The binder covers a long, largely helical surface on an IrrE N-terminal-like domain-containing protein from Fibrobacter, where hydrophobic patches are bordered by charged side chains. It is a 75-residue minibinder with four helices.

Target sequence: MPDIKECGWGKAVIRSVANKVREVSGFNPKETVDFKGIVEIFGGKVSEDKDVFFGDTIDVRGKLDFTIKLHPLATTERQRFTLAHELGHYFLHSRQGDKPLQAFRLGTSMAEQEANYFAAELLMPESMFREDFNSLSNDLDQDGKISRMAQMYHVSFTAASVRLSSLGLL

Starting binder: QRDYRYLLRNASKLPRSVREAALDEVFDFQDKIEEAEARGPAAARAFLGISEDEEEDEEDELWNRYYNGELDDFQ

Co-folded model of the target and the binder:
């Protein structure tokens, strides 16, 4: 079983890579777009596989040849985060497609942390997310603000809550 | 070619050369990061425009619990 080894880059470096991926793909996280298309721009494929226990796996076979498998019963928001997480493994851990990967959450905890942070930055960019949160009406209570951010960025309430906490905004 | 909505809706129809160029732009950026880091962490930070005071946030456990489905079932 292949191990996913962490890349060892700090969070600011990983953020810069996520920003570059967003720039190159033209992805706008606030718009209603088929996130599977981002995977396909980079030559990957998305498939459904009911036998993945958490709906998060990637199989990298080469530079333009990788597949991300999703559990068909996961919510759209969960699938979106899973796709971003697996793109993190592709860009951070596959050595530009030269290292075969097959991830079933069996990578090191550090590699998983890097992929999670990459996903958070890709879907909820720090500067955009902070600016939008600070622009919300003060008439909303905290849960209302979290809900508005989740809706705006097409992520779950829980994911938006984690992001806001991590940015020190809660 | 910069209409990202068309691009994203039709990504599987893009020529291989367009998709390879997209990857190469990201990979070239990563190569420059690696080259700068070979000269030292300060050079990599300078290349990326990163402050020396970048925080070491302990958020990693929270994201790990979220991704593993351990935080809650709310959607």
């Amino acid at each position: 079983m292949p191990d996913i080894k962490e890349c060892g880059w700090g969070k600011a470096v990983i953020r810069s890579v996520a920003n570059k991926v967003r720039e190159v793909s033209g992805f706008n996280p606030k718009e209603t777009v088929d996130f599977k298309g981002i995977v396909e721009i980079f030559g990957g494929k998305v498939s459904e596989d009911k036998d993945v226990f958490f709906g998060d796996t990637i199989d990298v076979r080469g530079k333009l040849d990788f597949t991300i498998k999703l559990h068909p019963l996961a919510t759209t928001e969960r699938q979106r985060f899973t796709l971003a997480h697996e793109l993190g493994h592709y860009f951070l851990h596959s050595r530009q497609g030269d290292k075969p990967l097959q991830a079933f959450r069996l990578g090191t905890s550090m590699a998983e942390q890097e992929a999670n942070y990459f996903a958070a930055e890709l879907l909820m960019p720090e500067s955009m997310f902070r600016e939008d949160f600070n622009s919300l009406s003060n008439d909303l209570d905290q849960d209302g603000k979290i809900s508005r951010m989740a809706q705006m960025y097409h992520v779950s309430f829980t994911a938006a809550s984690v992001r806001l906490s991590s940015l020190g905004l809660l | 070619q910069r209409d990202y909505r068309y691009l994203l809706r039709n990504a599987s129809k893009l020529p291989r050369s367009v998709r390879e160029a997209a990857l190469d732009e990201v990979f070239d950026f990563q190569d420059k990061i690696e080259e700068a880091e070979a000269r030292g962490p300060a050079a990599a930070r300078a290349f990326l425009g990163i402050s020396e005071d970048e925080e070491e946030d302990e958020e990693d456990e929270l994201w790990n619990r979220y991704y593993n489905g351990e935080l809650d079932d709310f959607q």

Binder helices 1 and 2 lie across target I41, F42 and F91, with helix 2 continuing to target W9. A long loop then leads to helix 4, which sets binder W63 among target F81, A120, M124 and V162.

All structures here are modelled, and every effect on binding comes from a computed interface score rather than an experiment. Each design makes swaps in the baseline, the best binder so far, and is compared with it.

S12R+E20R is predicted to leave binding about the same. In binder helix 1, R12 leans on target E40, which serine only grazed. In helix 2, R20 still touches target L64 but replaces a salt bridge to target K63 with two neighboring positive charges. The effects may cancel, or both may be small. The baseline stays.

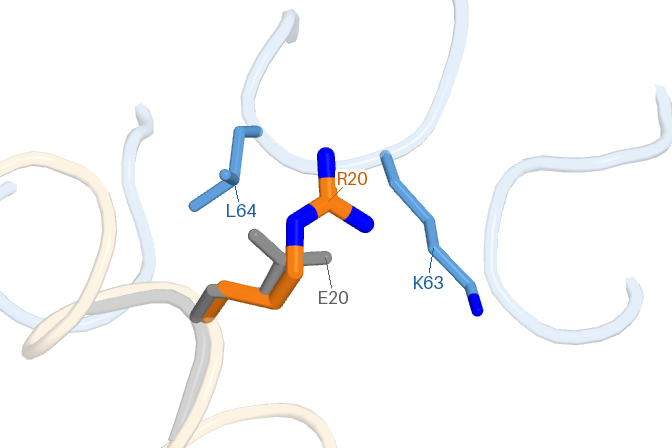
E20R beside target K63 and L64, with the old side chain gray, the new one orange and target residues blue. Here and below, any dashes link polar atoms that lie close in one sampled model; the text follows the consensus of the predictions, so the two can differ.

E34R+F74D is expected to enhance affinity. In helix 2, glutamate hardly reached target W9, whereas the longer arginine lies against it and donates a hydrogen bond to the target C7 backbone. Nearby, binder F27 and D31 shift from target Q96 to R95. Binder position 74, in the tail, makes no steady contact either way, so R34 is the likelier contributor. Both swaps enter the baseline.

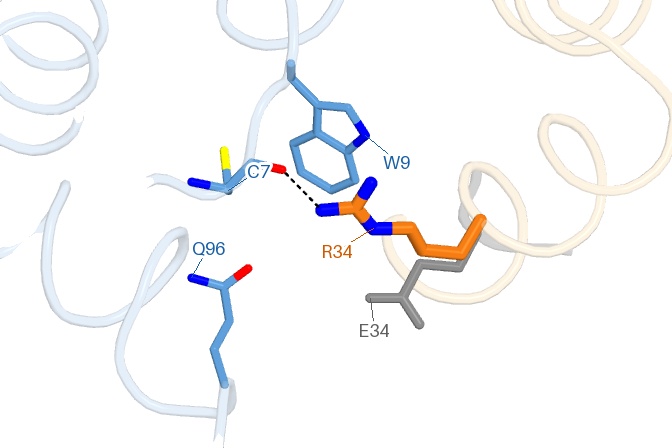
E34R with target C7, W9 and Q96.

With Y66A+D73L, predicted binding hardly moves. In helix 4, tyrosine lay against target R78, F81, T158 and A159 and hydrogen-bonded to target S156, while alanine only brushes that area. In the tail, leucine gives up the aspartate's salt bridge to target R78. The contacts do not explain why these losses cost so little. Neither swap is kept.

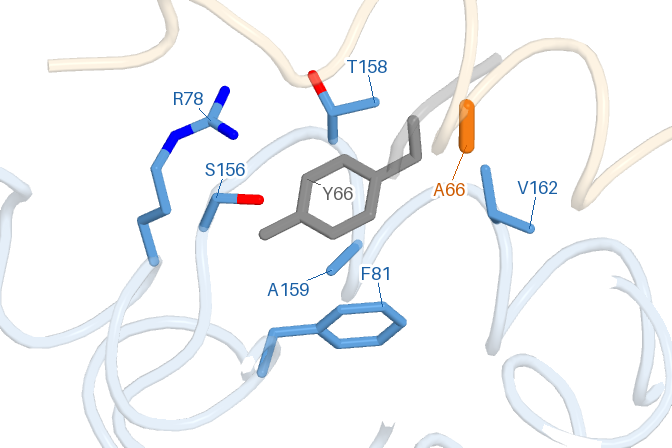
Y66A with target R78, F81, S156, T158 and A159.

E25D+D31I, both in helix 2, is expected to have little effect on affinity. The shorter D25 loses a salt bridge to target K20 but also escapes the like charge of target E23. Uncharged I31 cannot pair with target R95, and binder F27 returns to target Q96. Both salt bridges appear dispensable, and the baseline is unchanged.

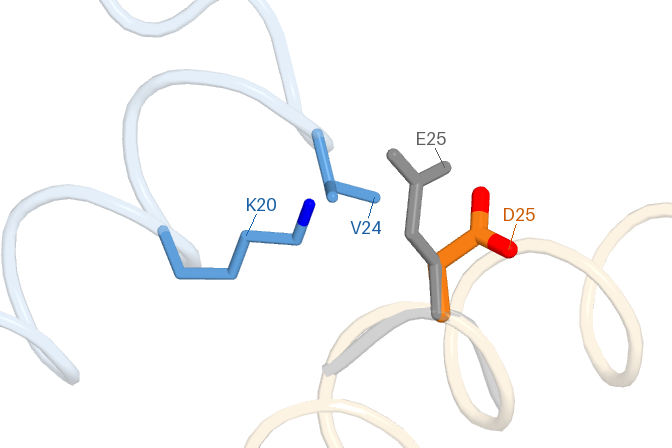
E25D near target K20 and V24.

V26M+F29Q is predicted to destabilize the complex severely. In helix 2, the compact valine fitted among target V21, V24, F42 and F91; methionine loses V24 and F42 and reaches toward target K20 and Q96. Glutamine hydrogen-bonds to the target S16 backbone but gives up the phenylalanine's contact with target V17. Neighboring binder L23 and F27 also lose aromatic partners, suggesting a disturbed hydrophobic core. The pair is dropped.

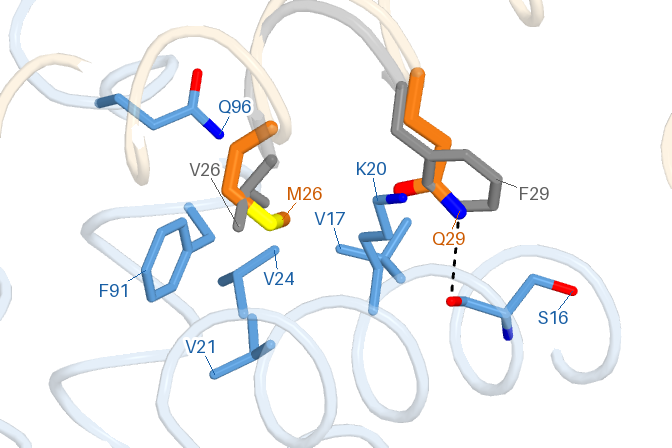
V26M and F29Q among target S16, V17, K20, V21, V24 and F91.

For R16K+R19A, the prediction is essentially unchanged binding. Both sit early in helix 2. Lysine keeps only a faint contact with target L64, and alanine is too short to retain the arginine's hydrogen bond to the target E40 backbone or its grip on target I41. These arginines probably contribute little, although the baseline retains them.

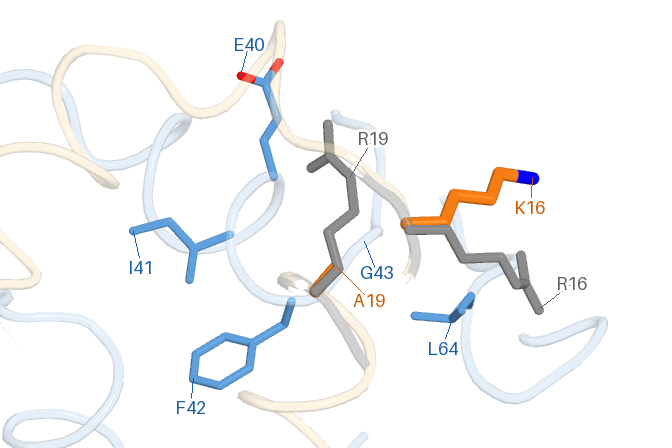
R16K and R19A near target E40, I41 and L64.

E58P+Y67A is predicted to stabilize the complex. Binder loop position 58 has no steady contact before or after, though proline may stiffen the loop. In helix 4, alanine loses the tyrosine's contacts with target H85 and E86 but keeps target R78, F81 and N116. Binder W63 and N64 gain hydrogen bonds to target N116, so removing the ring may let the helix settle better. Both swaps are carried forward.

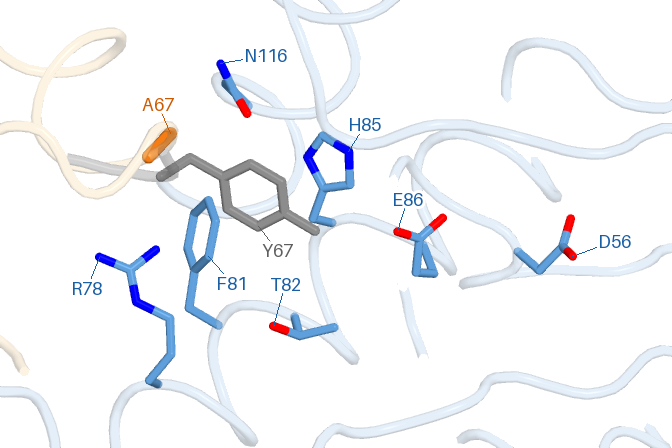
Y67A with target R78, F81, H85, E86 and N116.

R34M+Y66S is expected to reduce affinity. Methionine still touches target W9 but cannot replace the arginine's hydrogen bond to the target C7 backbone, and binder I33 and E37 lose hold of W9. Serine at binder position 66 makes no steady contact. Alanine was tolerated there, which points toward R34M, but that baseline still had Y67, so either swap could be responsible. Neither is adopted.

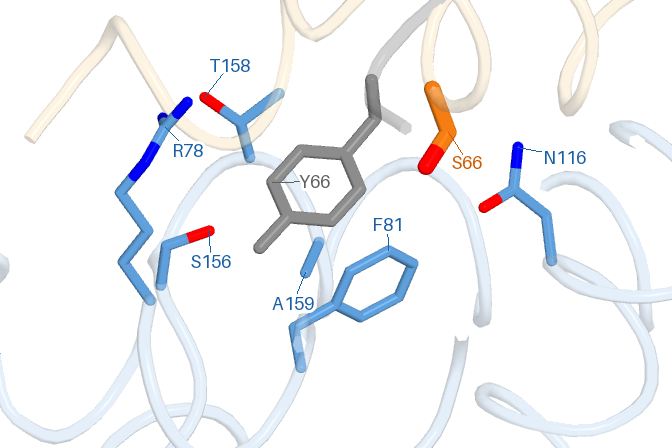
Y66S with target R78, F81, T158 and A159.

Predicted affinity holds level with D57I+L62V. In the long loop, aspartate only skimmed target K11, while isoleucine nestles among target G10, K11, I14, Q113 and Y117. In helix 4, valine meets target V162 more fully than leucine did. Binder D72 loses a hydrogen bond to target T158, but the contacts give no clear reason why the added packing brings nothing. The baseline stands.

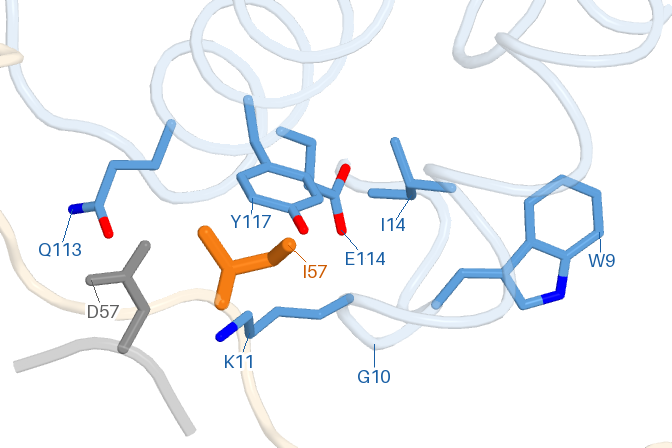
D57I among target G10, K11, I14, Q113 and Y117, with the old binder laid onto the new pose.

E25K+D57N is predicted to neither boost nor diminish binding appreciably. Lysine in helix 2 keeps contact with target V24 but loses the salt bridge to target K20, again suggesting that this pairing matters little. Asparagine in the loop remains only lightly in touch with the target, at G10 and K11. Both swaps are set aside.

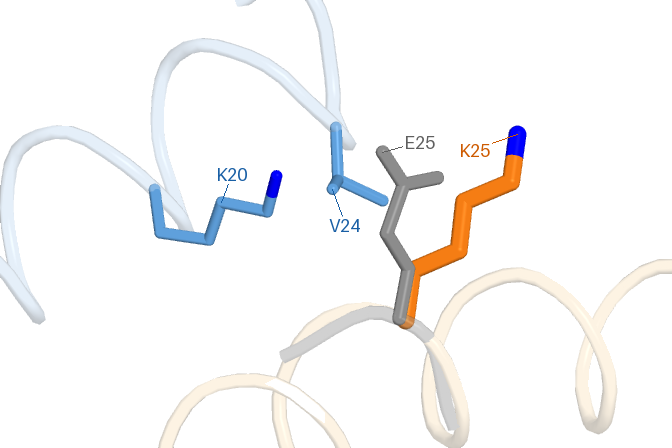
E25K beside target K20 and V24.

R45Y+E55N is predicted to boost binding. Binder position 45, in helix 3, makes no steady contact with either side chain. Loop position 55 also had none, but asparagine now rests against target G10 and A12 and hydrogen-bonds to the backbone of target K11, A12 and V13. This resembles a helix cap, in which a short polar side chain satisfies the exposed NH groups at the start of a helix, and probably explains the gain. The pair joins the baseline.

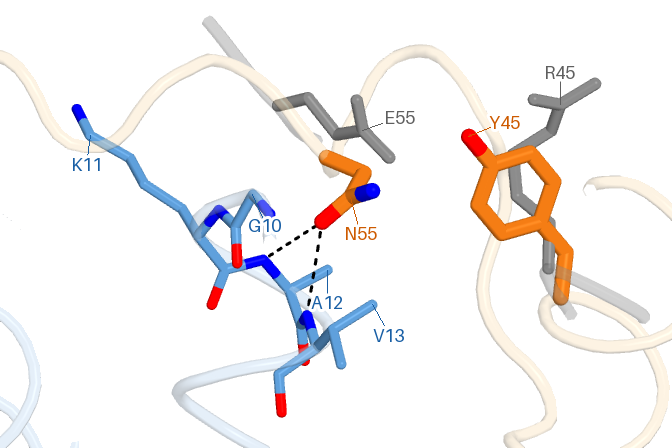
E55N with target G10, K11, A12 and V13.

A large drop in affinity is expected from I50P+Y66F. Proline in the long loop loses the isoleucine's contact with target A12, and binder N55 loses hydrogen bonds to target K11 and A12. In helix 4, phenylalanine keeps target F81, T158 and A159 but lets go of target R78. Since even alanine was tolerated at binder position 66 earlier, a reshaped loop is the likelier cause. The swaps are discarded.

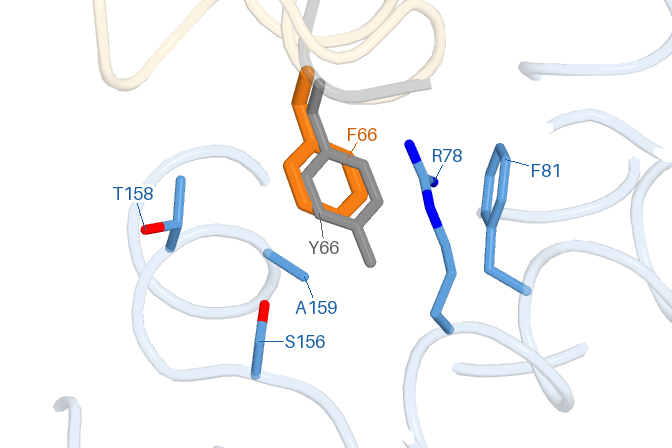
Y66F with target R78, F81, T158 and A159.

E59P+D60P is predicted to diminish binding. At the end of the long loop, P59 touches target K11 and Y117 more than glutamate did, but P60 forfeits the aspartate's hydrogen bond to target S166. Binder P58, which in the current baseline has settled against target I14, loses that contact. Three consecutive prolines may be too rigid to follow this surface, and the baseline is retained.

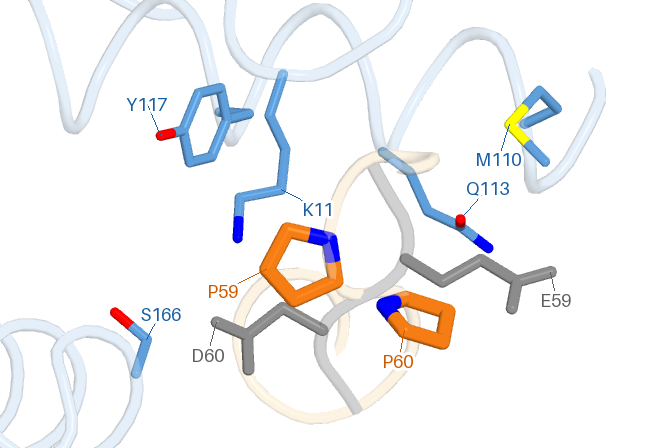
E59P and D60P near target K11, Q113, Y117 and S166.

N55L+D73E is expected to reduce affinity. Leucine is similar in size to asparagine, but its side chain cannot form hydrogen bonds, and loop position 55 loses all steady contact with target G10 through V13. In the tail, glutamate preserves the salt bridge to target R78. The missing cap is therefore the probable cause, and neither swap is kept.

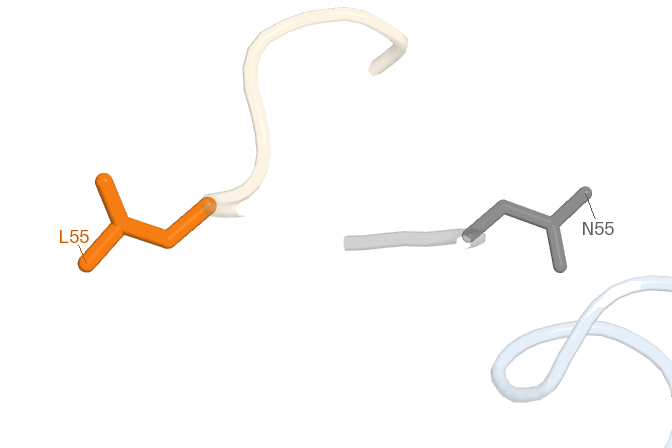
N55L, with the old binder laid onto the new pose and no target residue close enough to be drawn.

The conservative pair I33L+D72E is predicted to destabilize the complex. In helix 2, isoleucine spanned target W9 and V13, but the differently branched leucine reaches only W9. Binder Q30 also loses W9, and binder R34 its bond to target C7. In the tail, E72 lacks the backbone hydrogen bond that D72 made to target T158. Either loss could matter, and the baseline stays.

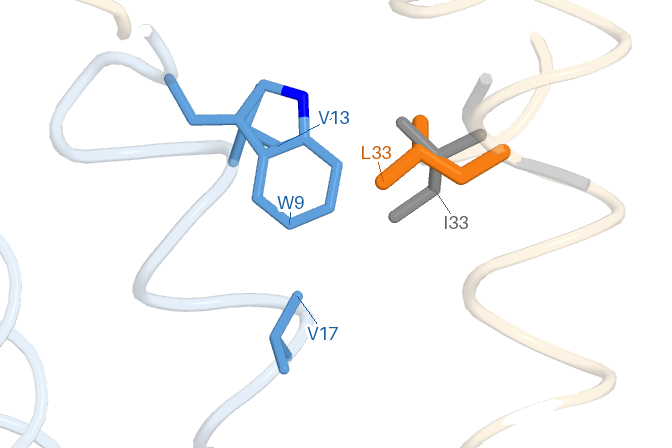
I33L with target W9, V13 and V17.

V26I+D31E leaves the predicted stability of the complex about where it was. Unlike methionine, isoleucine shares valine's branching near the backbone and keeps all four partners of this helix 2 position, target V21, V24, F42 and F91. E31 loses the salt bridge to target R95, as I31 did, with no evident cost. Neither swap is carried forward.

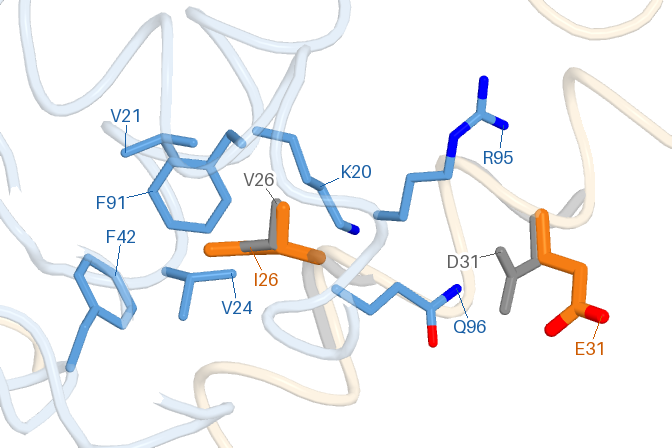
V26I and D31E with target V21, V24, F42, F91, R95 and Q96.

Binding is predicted to diminish with Q30M+P58D. In helix 2, methionine keeps target W9 and V17 and touches target F91 and L92, but lacks the glutamine's hydrogen bond to the F91 backbone. In the loop, proline was lodged among target I14, M110, Q113, E114 and Y117; the charged aspartate leaves that patch, and binder N55 loses capping bonds. Both swaps plausibly contribute, and both are dropped.

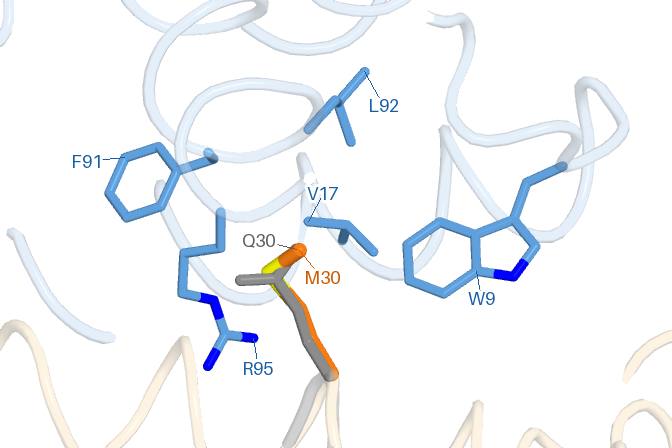
Q30M with target W9, V17, F91 and L92.

R34V+L48Q is expected to reduce affinity sharply. Like methionine, valine touches target W9 without bonding to target C7, and binder I33 and E37 again lose W9. In helix 3, leucine covered target V13 and S16, whereas the polar glutamine makes no steady contact. The two swaps may loosen the same hydrophobic patch from different sides. The baseline stands.

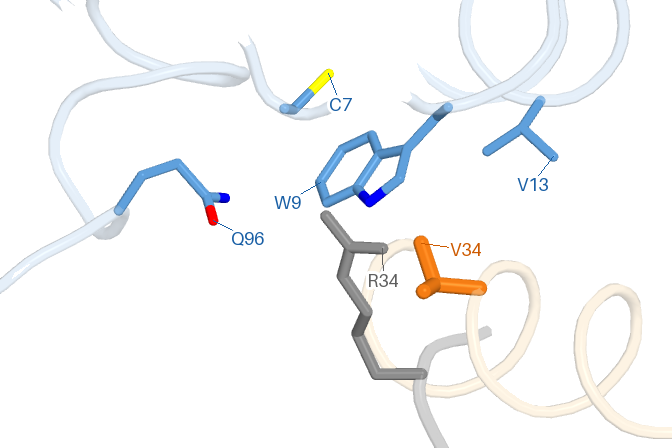
R34V near target C7, W9 and V13.

The best design overall carries E34R+R45Y+E55N+E58P+Y67A+F74D. Its interface is modelled with confidence, and it is predicted to bind far better than the starting binder.

Final binder: QRDYRYLLRNASKLPRSVREAALDEVFDFQDKIREAEARGPAAAYAFLGISEDENEDPEDELWNRYANGELDDDQ

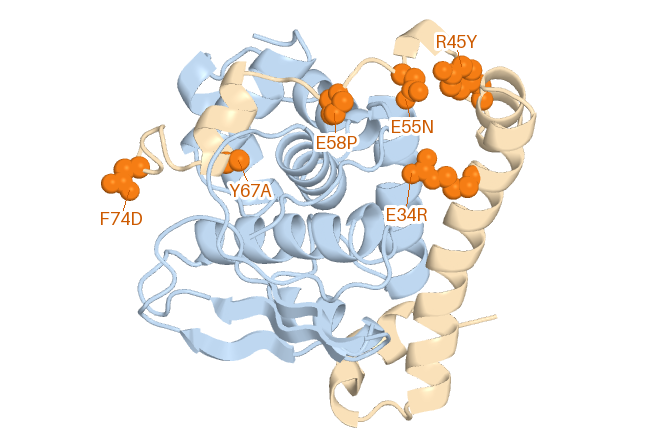
The final complex, with the target pale blue, the binder pale orange and the side chains that differ from the start as orange spheres.

The predictions favor a snug hydrophobic face on this target, although the paired swaps make credit for any one residue an inference. That means valine or isoleucine at binder position 26 against target V21, V24, F42 and F91, with binder F29, I33 and L48 covering the stretch from target W9 to V17. Binder L23, F27 and W63 also make extensive contacts but were never varied.

The favored polar side chains reach the target's backbone: binder R34 to C7, Q30 to F91 and N55 to K11 through V13. In the loop, binder I50 and P58 lie against the target on either side of that cap, and in helix 4 a small residue at binder position 67 appears to suit the area around target N116. Salt bridges from binder positions 25 and 31 seem optional, and the role of binder Y66 remains unsettled.

The predictions argue against polar replacements at binder positions 29 and 48, nonpolar ones at 30, 34 and 55, and prolines at 50 or at 59 and 60 together, which may pull the loop out of its fit.